Editing a Minibinder Against a GLPGLI Family Protein

The surface covered by this binder belongs to a GLPGLI family protein from Bacteroidota. It is built from short helices and neighbouring loops, and mixes aromatic and other nonpolar side chains with charges of both signs. The binder, 66 residues long, met it mainly through its third helix. All structures and binding effects described here were computed, not measured.

Target sequence: MNKTLISLTIVAFATINQVKAQTDHIEHKVTLQQKSTKELKDIERAKAWLAHSVEDDLNKANGLAENTNEEAEGGRKQIYADKYIAYKNDAFEVGMEGKMTLKAFQKKWSKDFDCQYAGIGFGCLVPISDYGLIKVSRCIFTKKVGLTYVFETTITDTDAKIGYKRDIKVVPSGKAYLIEDVLEYN

Starting binder sequence: LKEEILNLVKNMKKITRREKKKALEELKKKAPKIDKKLFEIIRKIEFYYYMGGNLDQLREEVKKRL

Predicted starting complex, target first:
Amino acid sequence: MNKTLISLTIVAFATINQVKAQTDHIEHKVTLQQKSTKELKDIERAKAWLAHSVEDDLNKANGLAENTNEEAEGGRKQIYADKYIAYKNDAFEVGMEGKMTLKAFQKKWSKDFDCQYAGIGFGCLVPISDYGLIKVSRCIFTKKVGLTYVFETTITDTDAKIGYKRDIKVVPSGKAYLIEDVLEYN
Amino acid sequence: LKEEILNLVKNMKKITRREKKKALEELKKKAPKIDKKLFEIIRKIEFYYYMGGNLDQLREEVKKRL
């Protein structure tokens, strides 16, 4: 009787430990898999948001898309982060009378942005204001830095048949996203 | 032309995006013929139109520079 009870106790204890270790491994694997899947879904959501937001904003701004939901207050959705707007405003003002010099601009912003791609003067997503119908013809996730997604993007003026290459940095903001940086090549 | 610029920034939240674009294009056609300072002011309003930002700050800057 005592040997049988001891054997049952040992088997039950070993079985409980084996099940616990197997359960812990499964939970760890599922947690890592859920994390990766959630991040990949968020990247795809950010990509879709970026492509749509760029097309919607530019085509509405140039009057080429119907504005069926425009409100009396202009209905403009803000797609840019405030810090980026401040940076871009300073870039736009370089060389204006009584405004920032190029050296002062670079000194102020080079810690946060790559100022060689600031697009000094006018421009941002596209370099001109009289563009045609816009399509985002390429939008490829290249990397994540902290919370920021980086997309290699081509913004195509389909009327002029010109593509503008931009690297665009996107951050989560509430349930949506904002453009945090635009690297203007040309 | 100054009155048109002031009216645009005054009414910025009261008019549609299409009306803003039309007003900006009319001002851009007029400004290059008149004054570099007015041209720079109109470009600041155009920046706000495309990029957004602080409307109160834009209004103050426009009034100050006109």

Each round made one edit to the best design so far and compared the variant with that design.

In the first round, introducing Phe47Leu into the binder was predicted to weaken binding greatly. The phenylalanine, in the third helix, had rested against the target's Lys88, Asn89 and Phe92. With leucine, the binder could not be placed reliably, so its new contacts were unknown. A branched side chain may be a poor substitute for a flat ring here. Phe47 was retained.

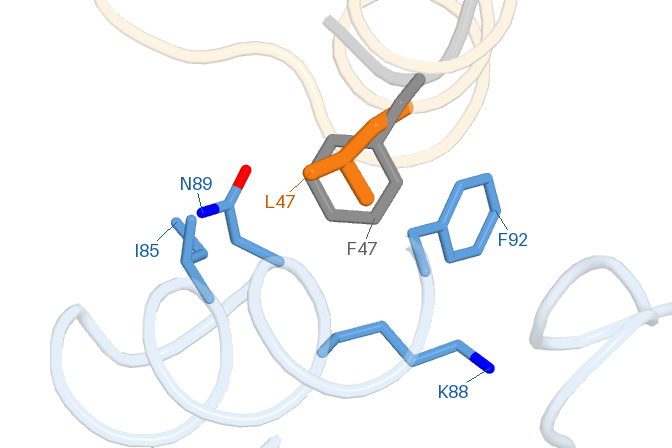
Phe47Leu is shown near the target's Lys88, Asn89 and Phe92, with the old side chain gray, the new one orange and target residues blue. These views use one predicted model apiece and draw its polar contacts as dashes; the description keeps to bonds found in a majority of the models.

The Glu40Tyr variant was examined next, and the computed result was a gain in binding. The glutamate, also in the third helix, had touched the target's Met96 but lay near the similarly charged Glu97. Tyrosine lay against the target's Glu93, Met96 and Glu97 and formed a hydrogen bond with Glu93. Replacing a repelled charge with a broad, neutral ring probably suited this acidic patch. The edit was carried forward.

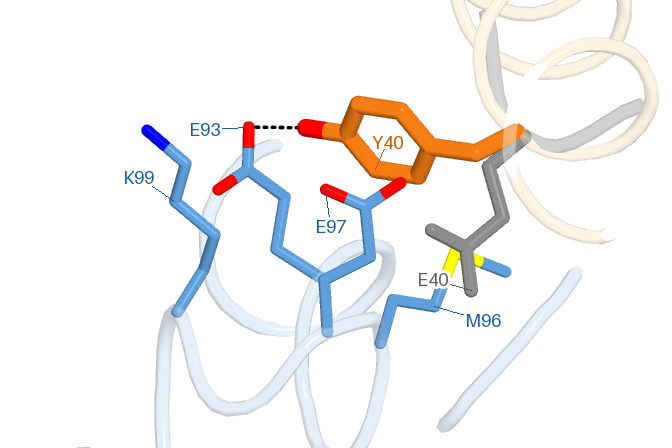
Glu40Tyr is shown with the target's Glu93, Met96 and Glu97.

Engineered into the best design so far, Glu46Gln loosened predicted binding sharply. The glutamate, midway along the third helix, had leaned on the target's Phe122. Glutamine only grazed the target's Ser129, and the binder's Tyr50 also lost touch with Phe122. Because the two side chains are nearly the same size, the result suggested a role for the charged carboxylate. The edit was discarded.

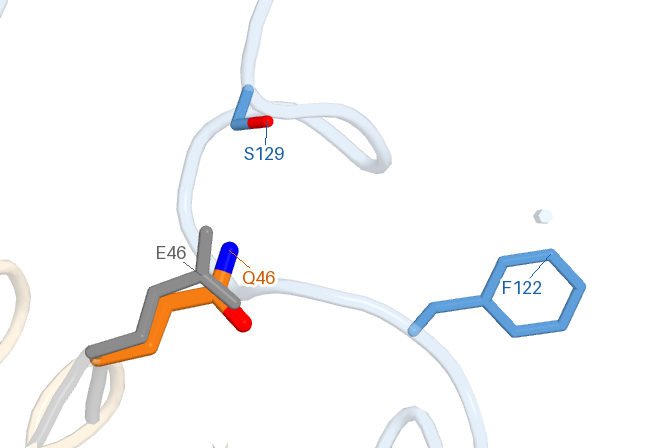
Glu46Gln is shown with the target's Phe122 and Ser129.

The following round assessed Phe47His, whose modelled binding was stronger than that of the best design so far. Histidine kept the ring's contacts with the target's Lys88, Asn89 and Phe92 and added a hydrogen bond to Asn89. The binder's Lys44 gave up its own bond to Asn89, while Glu46 gained one to the target's Ser129. Unlike leucine, histidine is flat and aromatic, and its nitrogens apparently suited the site's polar edge. The edit was kept.

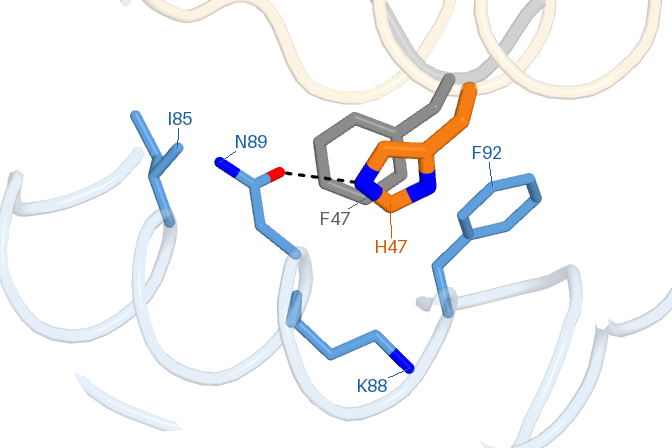
Phe47His is shown with the target's Lys88, Asn89 and Phe92.

For Glu46Ala, predicted binding was lower. The glutamate now both touched the target's Phe122 and hydrogen-bonded to Ser129. Alanine's methyl group could not form that bond and scarcely reached Phe122, which plausibly explained the loss. Glu46 stayed.

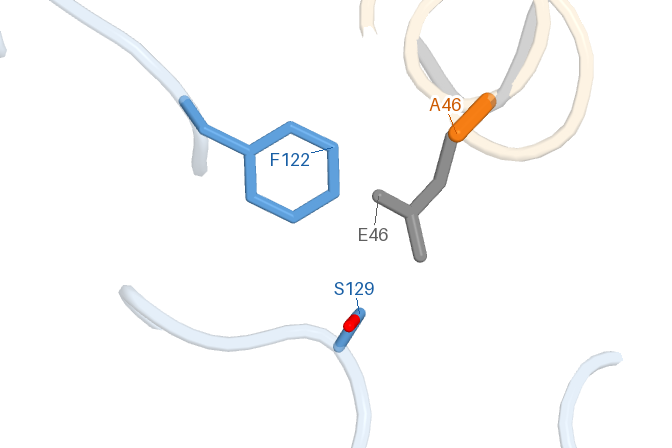
Glu46Ala is shown with the target's Phe122 and Ser129.

Next to the best design so far, the Arg17Asp variant was predicted to bind better. The arginine, in the second helix, had formed a salt bridge with the target's Asp57 and touched Lys60 and Ala61, but it also pressed against the positive Arg76. Aspartate gave up those contacts with Asp57, Lys60 and Ala61, paired with Arg76 in a salt bridge and hydrogen-bonded to the target's Asn67. Turning repulsion into attraction seemed to outweigh what was lost. The edit was adopted.

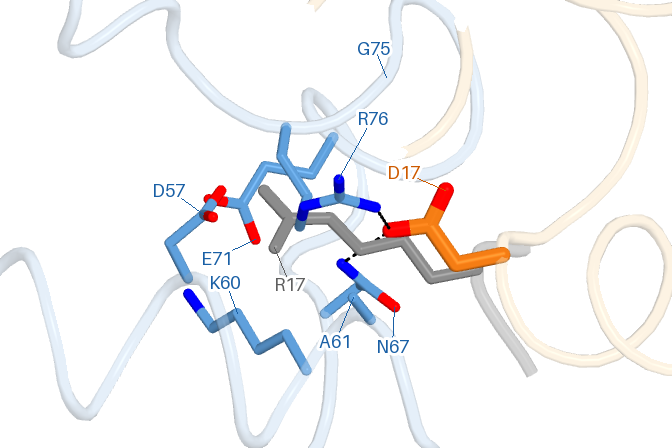
Arg17Asp is shown with the target's Asp57, Lys60, Asn67 and Arg76.

When Glu46His was introduced, binding was expected to weaken greatly. Histidine still touched the target's Phe122 but lacked the hydrogen bond to Ser129. The binder's Arg43 also lost contact with Phe122, and its Tyr50 lost a hydrogen bond to the target's Asn62. Reaching Phe122 was evidently not enough, and all the replacements tried here shared the loss of the carboxylate. The edit was set aside.

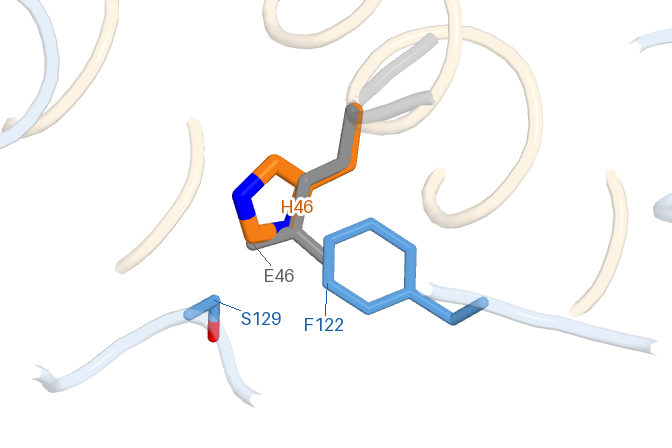
Glu46His is shown with the target's Phe122 and Ser129.

For the Arg43Leu variant, the calculation gave a loss of binding relative to the best design so far. The arginine, in the third helix, had stretched across the target's Phe92, Met96 and Phe122, whereas leucine reached only Phe92 and Met96. Arginine has a long hydrocarbon stem and a flat tip that can lie against aromatic rings, so its reach may have mattered more than leucine's greater hydrophobicity. Arg43 was retained.

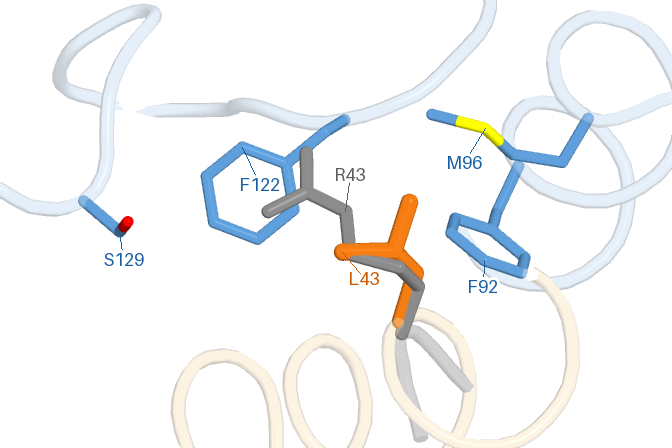
Arg43Leu is shown with the target's Phe92, Met96 and Phe122.

Built into the best design so far, Tyr50Phe preserved predicted binding. Either ring at this third-helix position nestled among the target's Ala61, Phe122, Ser129 and Tyr131. Removing the hydroxyl cost hydrogen bonds to the target's Asn62 and the backbone of Ser129, while a bond from the binder's backbone to Arg76 appeared. The ring therefore seemed to matter more than the hydroxyl. With no advantage gained, Tyr50 stayed.

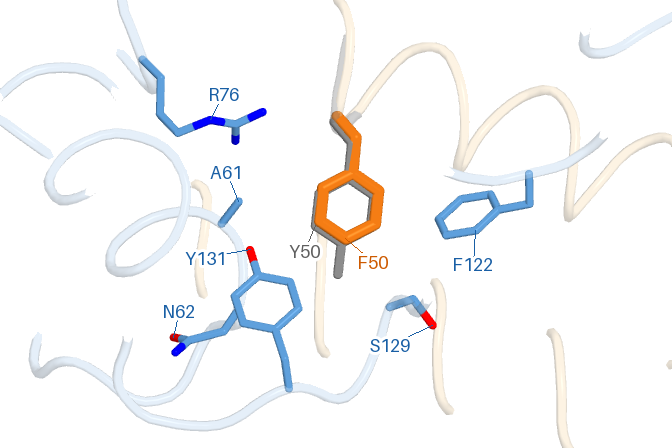
Tyr50Phe is shown with the target's Ala61, Asn62, Phe122, Ser129 and Tyr131.

Lys44Tyr was then assessed, and its computed binding was much weaker. Both side chains at this third-helix position touched the target's Phe92, but only lysine formed a salt bridge with Glu93. The binder's Tyr40 also lost its hydrogen bond to Glu93, and its Asp17 lost the salt bridge with the target's Arg76. Removing the positive charge probably did harm both locally and by unsettling the wider interface. The edit was dropped.

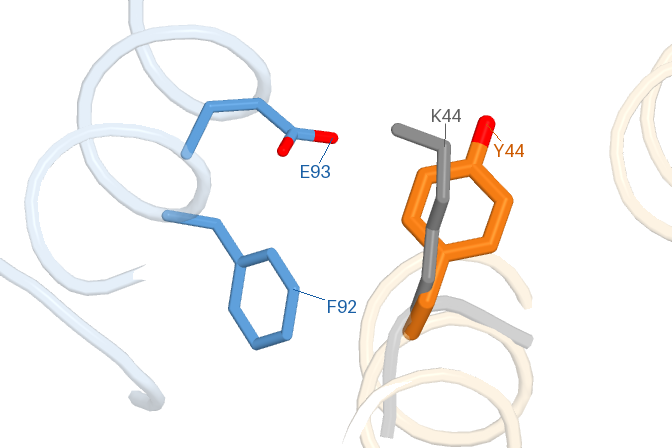
Lys44Tyr is shown with the target's Phe92 and Glu93.

For Tyr49His, predicted binding was higher. Like the tyrosine before it in the third helix, histidine touched the target's Ala61, hydrogen-bonded to that residue's backbone and used its own backbone to bond with Arg76. These unchanged contacts did not explain the gain. The smaller ring may have let neighbours settle closer, since the binder's Asp17 now touched the target's Lys60 and Ala61 and added a backbone hydrogen bond with Asn67. The edit was carried forward.

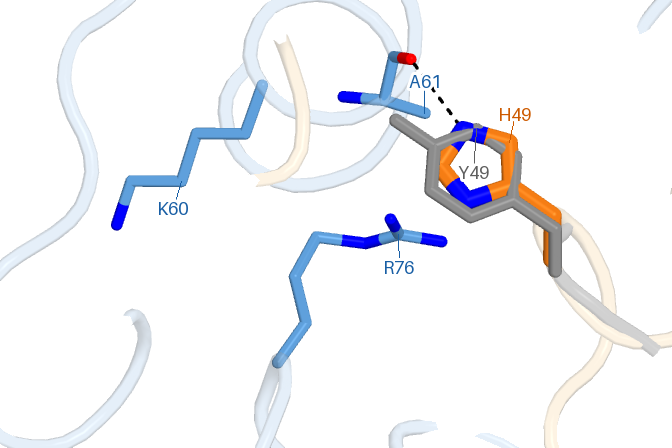
Tyr49His is shown with the target's Lys60, Ala61 and Arg76.

Compared with the best design so far, the Arg65Gln variant bound about equally well in the model. The arginine, in the fourth helix, had sat near the target's positive Lys99, while glutamine made no lasting contact. Any repulsion at this margin was presumably too weak to matter. Arg65 remained.

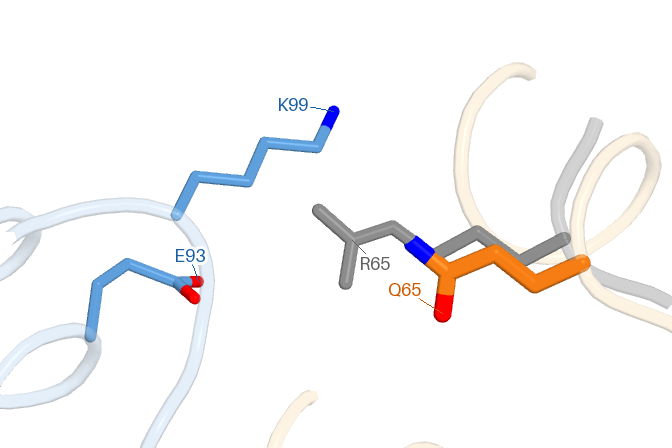
Arg65Gln is shown with the target's Glu93 and Lys99.

Introducing Lys21Gln was predicted to weaken binding. From the second helix, the lysine had hydrogen-bonded to the target's Asn62 and the backbone of Ser129. Glutamine still touched Asn62 but made neither bond. A longer side chain ending in a charged donor was probably better able to bridge these two loops and helix edges of the target. The edit was not kept.

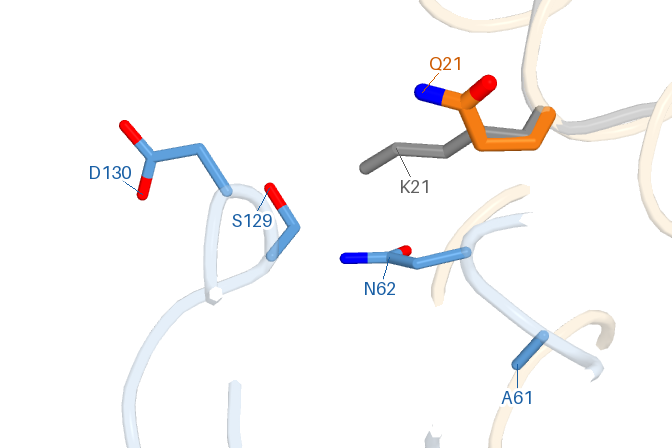
Lys21Gln is shown with the target's Asn62, Ser129 and Asp130.

The Asp17Asn variant was examined, and the result was a predicted loss of binding. Asparagine stayed against the target's Lys60, Ala61 and Arg76 and hydrogen-bonded to the backbone of Lys60, but the salt bridge with Arg76 and the bonds to Asn67 disappeared. Since both a positive side chain and a neutral one of similar shape had fared worse than aspartate, the negative charge itself appeared valuable. Asp17 stayed.

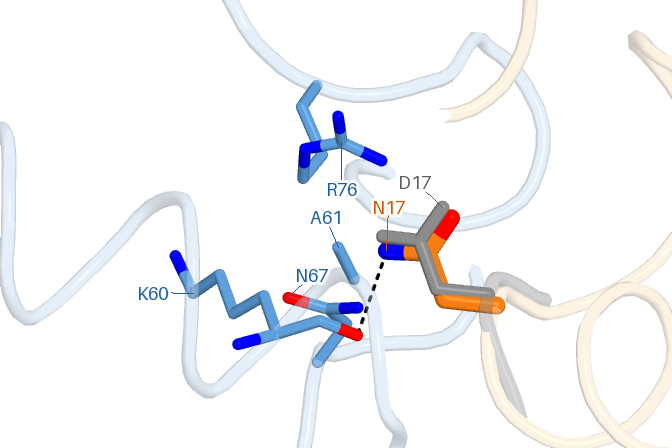
Asp17Asn is shown with the target's Lys60, Ala61, Asn67 and Arg76.

Placed in the best design so far, Lys13Asp left computed binding about the same. The lysine, in a binder loop, had touched the target's Gly74, and aspartate merely brushed Ala72, Glu73 and Gly74. Tolerance of a charge reversal suggested that this position contributed little. Lys13 was retained.

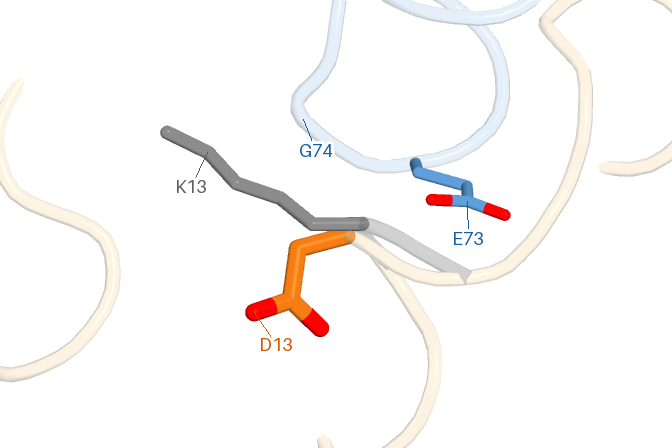
Lys13Asp is shown with the target's Glu73 and Gly74.

The best design overall combined Arg17Asp, Glu40Tyr, Phe47His and Tyr49His. It was predicted to bind far better than the starting design, and its interface was modelled with confidence.

Final binder sequence: LKEEILNLVKNMKKITDREKKKALEELKKKAPKIDKKLFYIIRKIEHYHYMGGNLDQLREEVKKRL

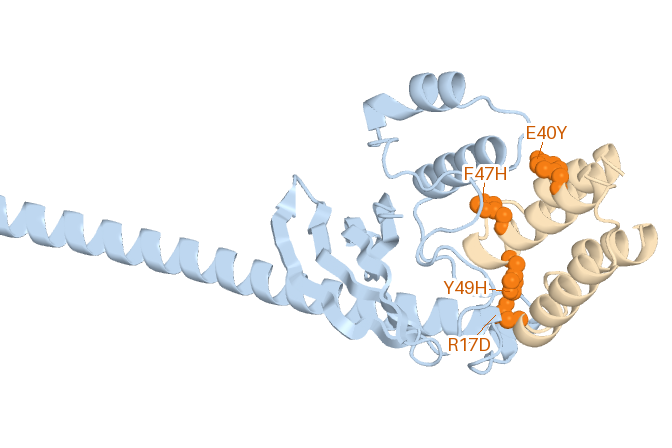
The final complex is shown with the target pale blue, the binder pale orange and the side chains that differ from the start as orange spheres.

The predictions favored an interface carried by the binder's third helix, with rings and long side chains covering the target's nonpolar patches. Binder position 47 did best with a flat ring able to hydrogen-bond to the target's Asn89, and position 40 with tyrosine beside Glu93 and Met96. Position 43 favored arginine's reach across the target's Phe92, Met96 and Phe122. Position 49 preferred histidine to tyrosine, while position 50 accepted either tyrosine or phenylalanine. The binder's Met51 lay against the target's Tyr80, Tyr84, Lys88 and Cys124, but was never varied.

The predictions also favored specific charges: aspartate at binder position 17 facing the target's Arg76, lysine at 21 reaching Asn62 and Ser129, lysine at 44 opposite Glu93, and glutamate at 46 beside Phe122 and Ser129. They argued against neutralizing those residues, against leucine at 43 or 47, and against placing like charges opposite the target's Arg76 or Glu97. Binder positions 13 and 65, at the margins, were indifferent to the edits tried.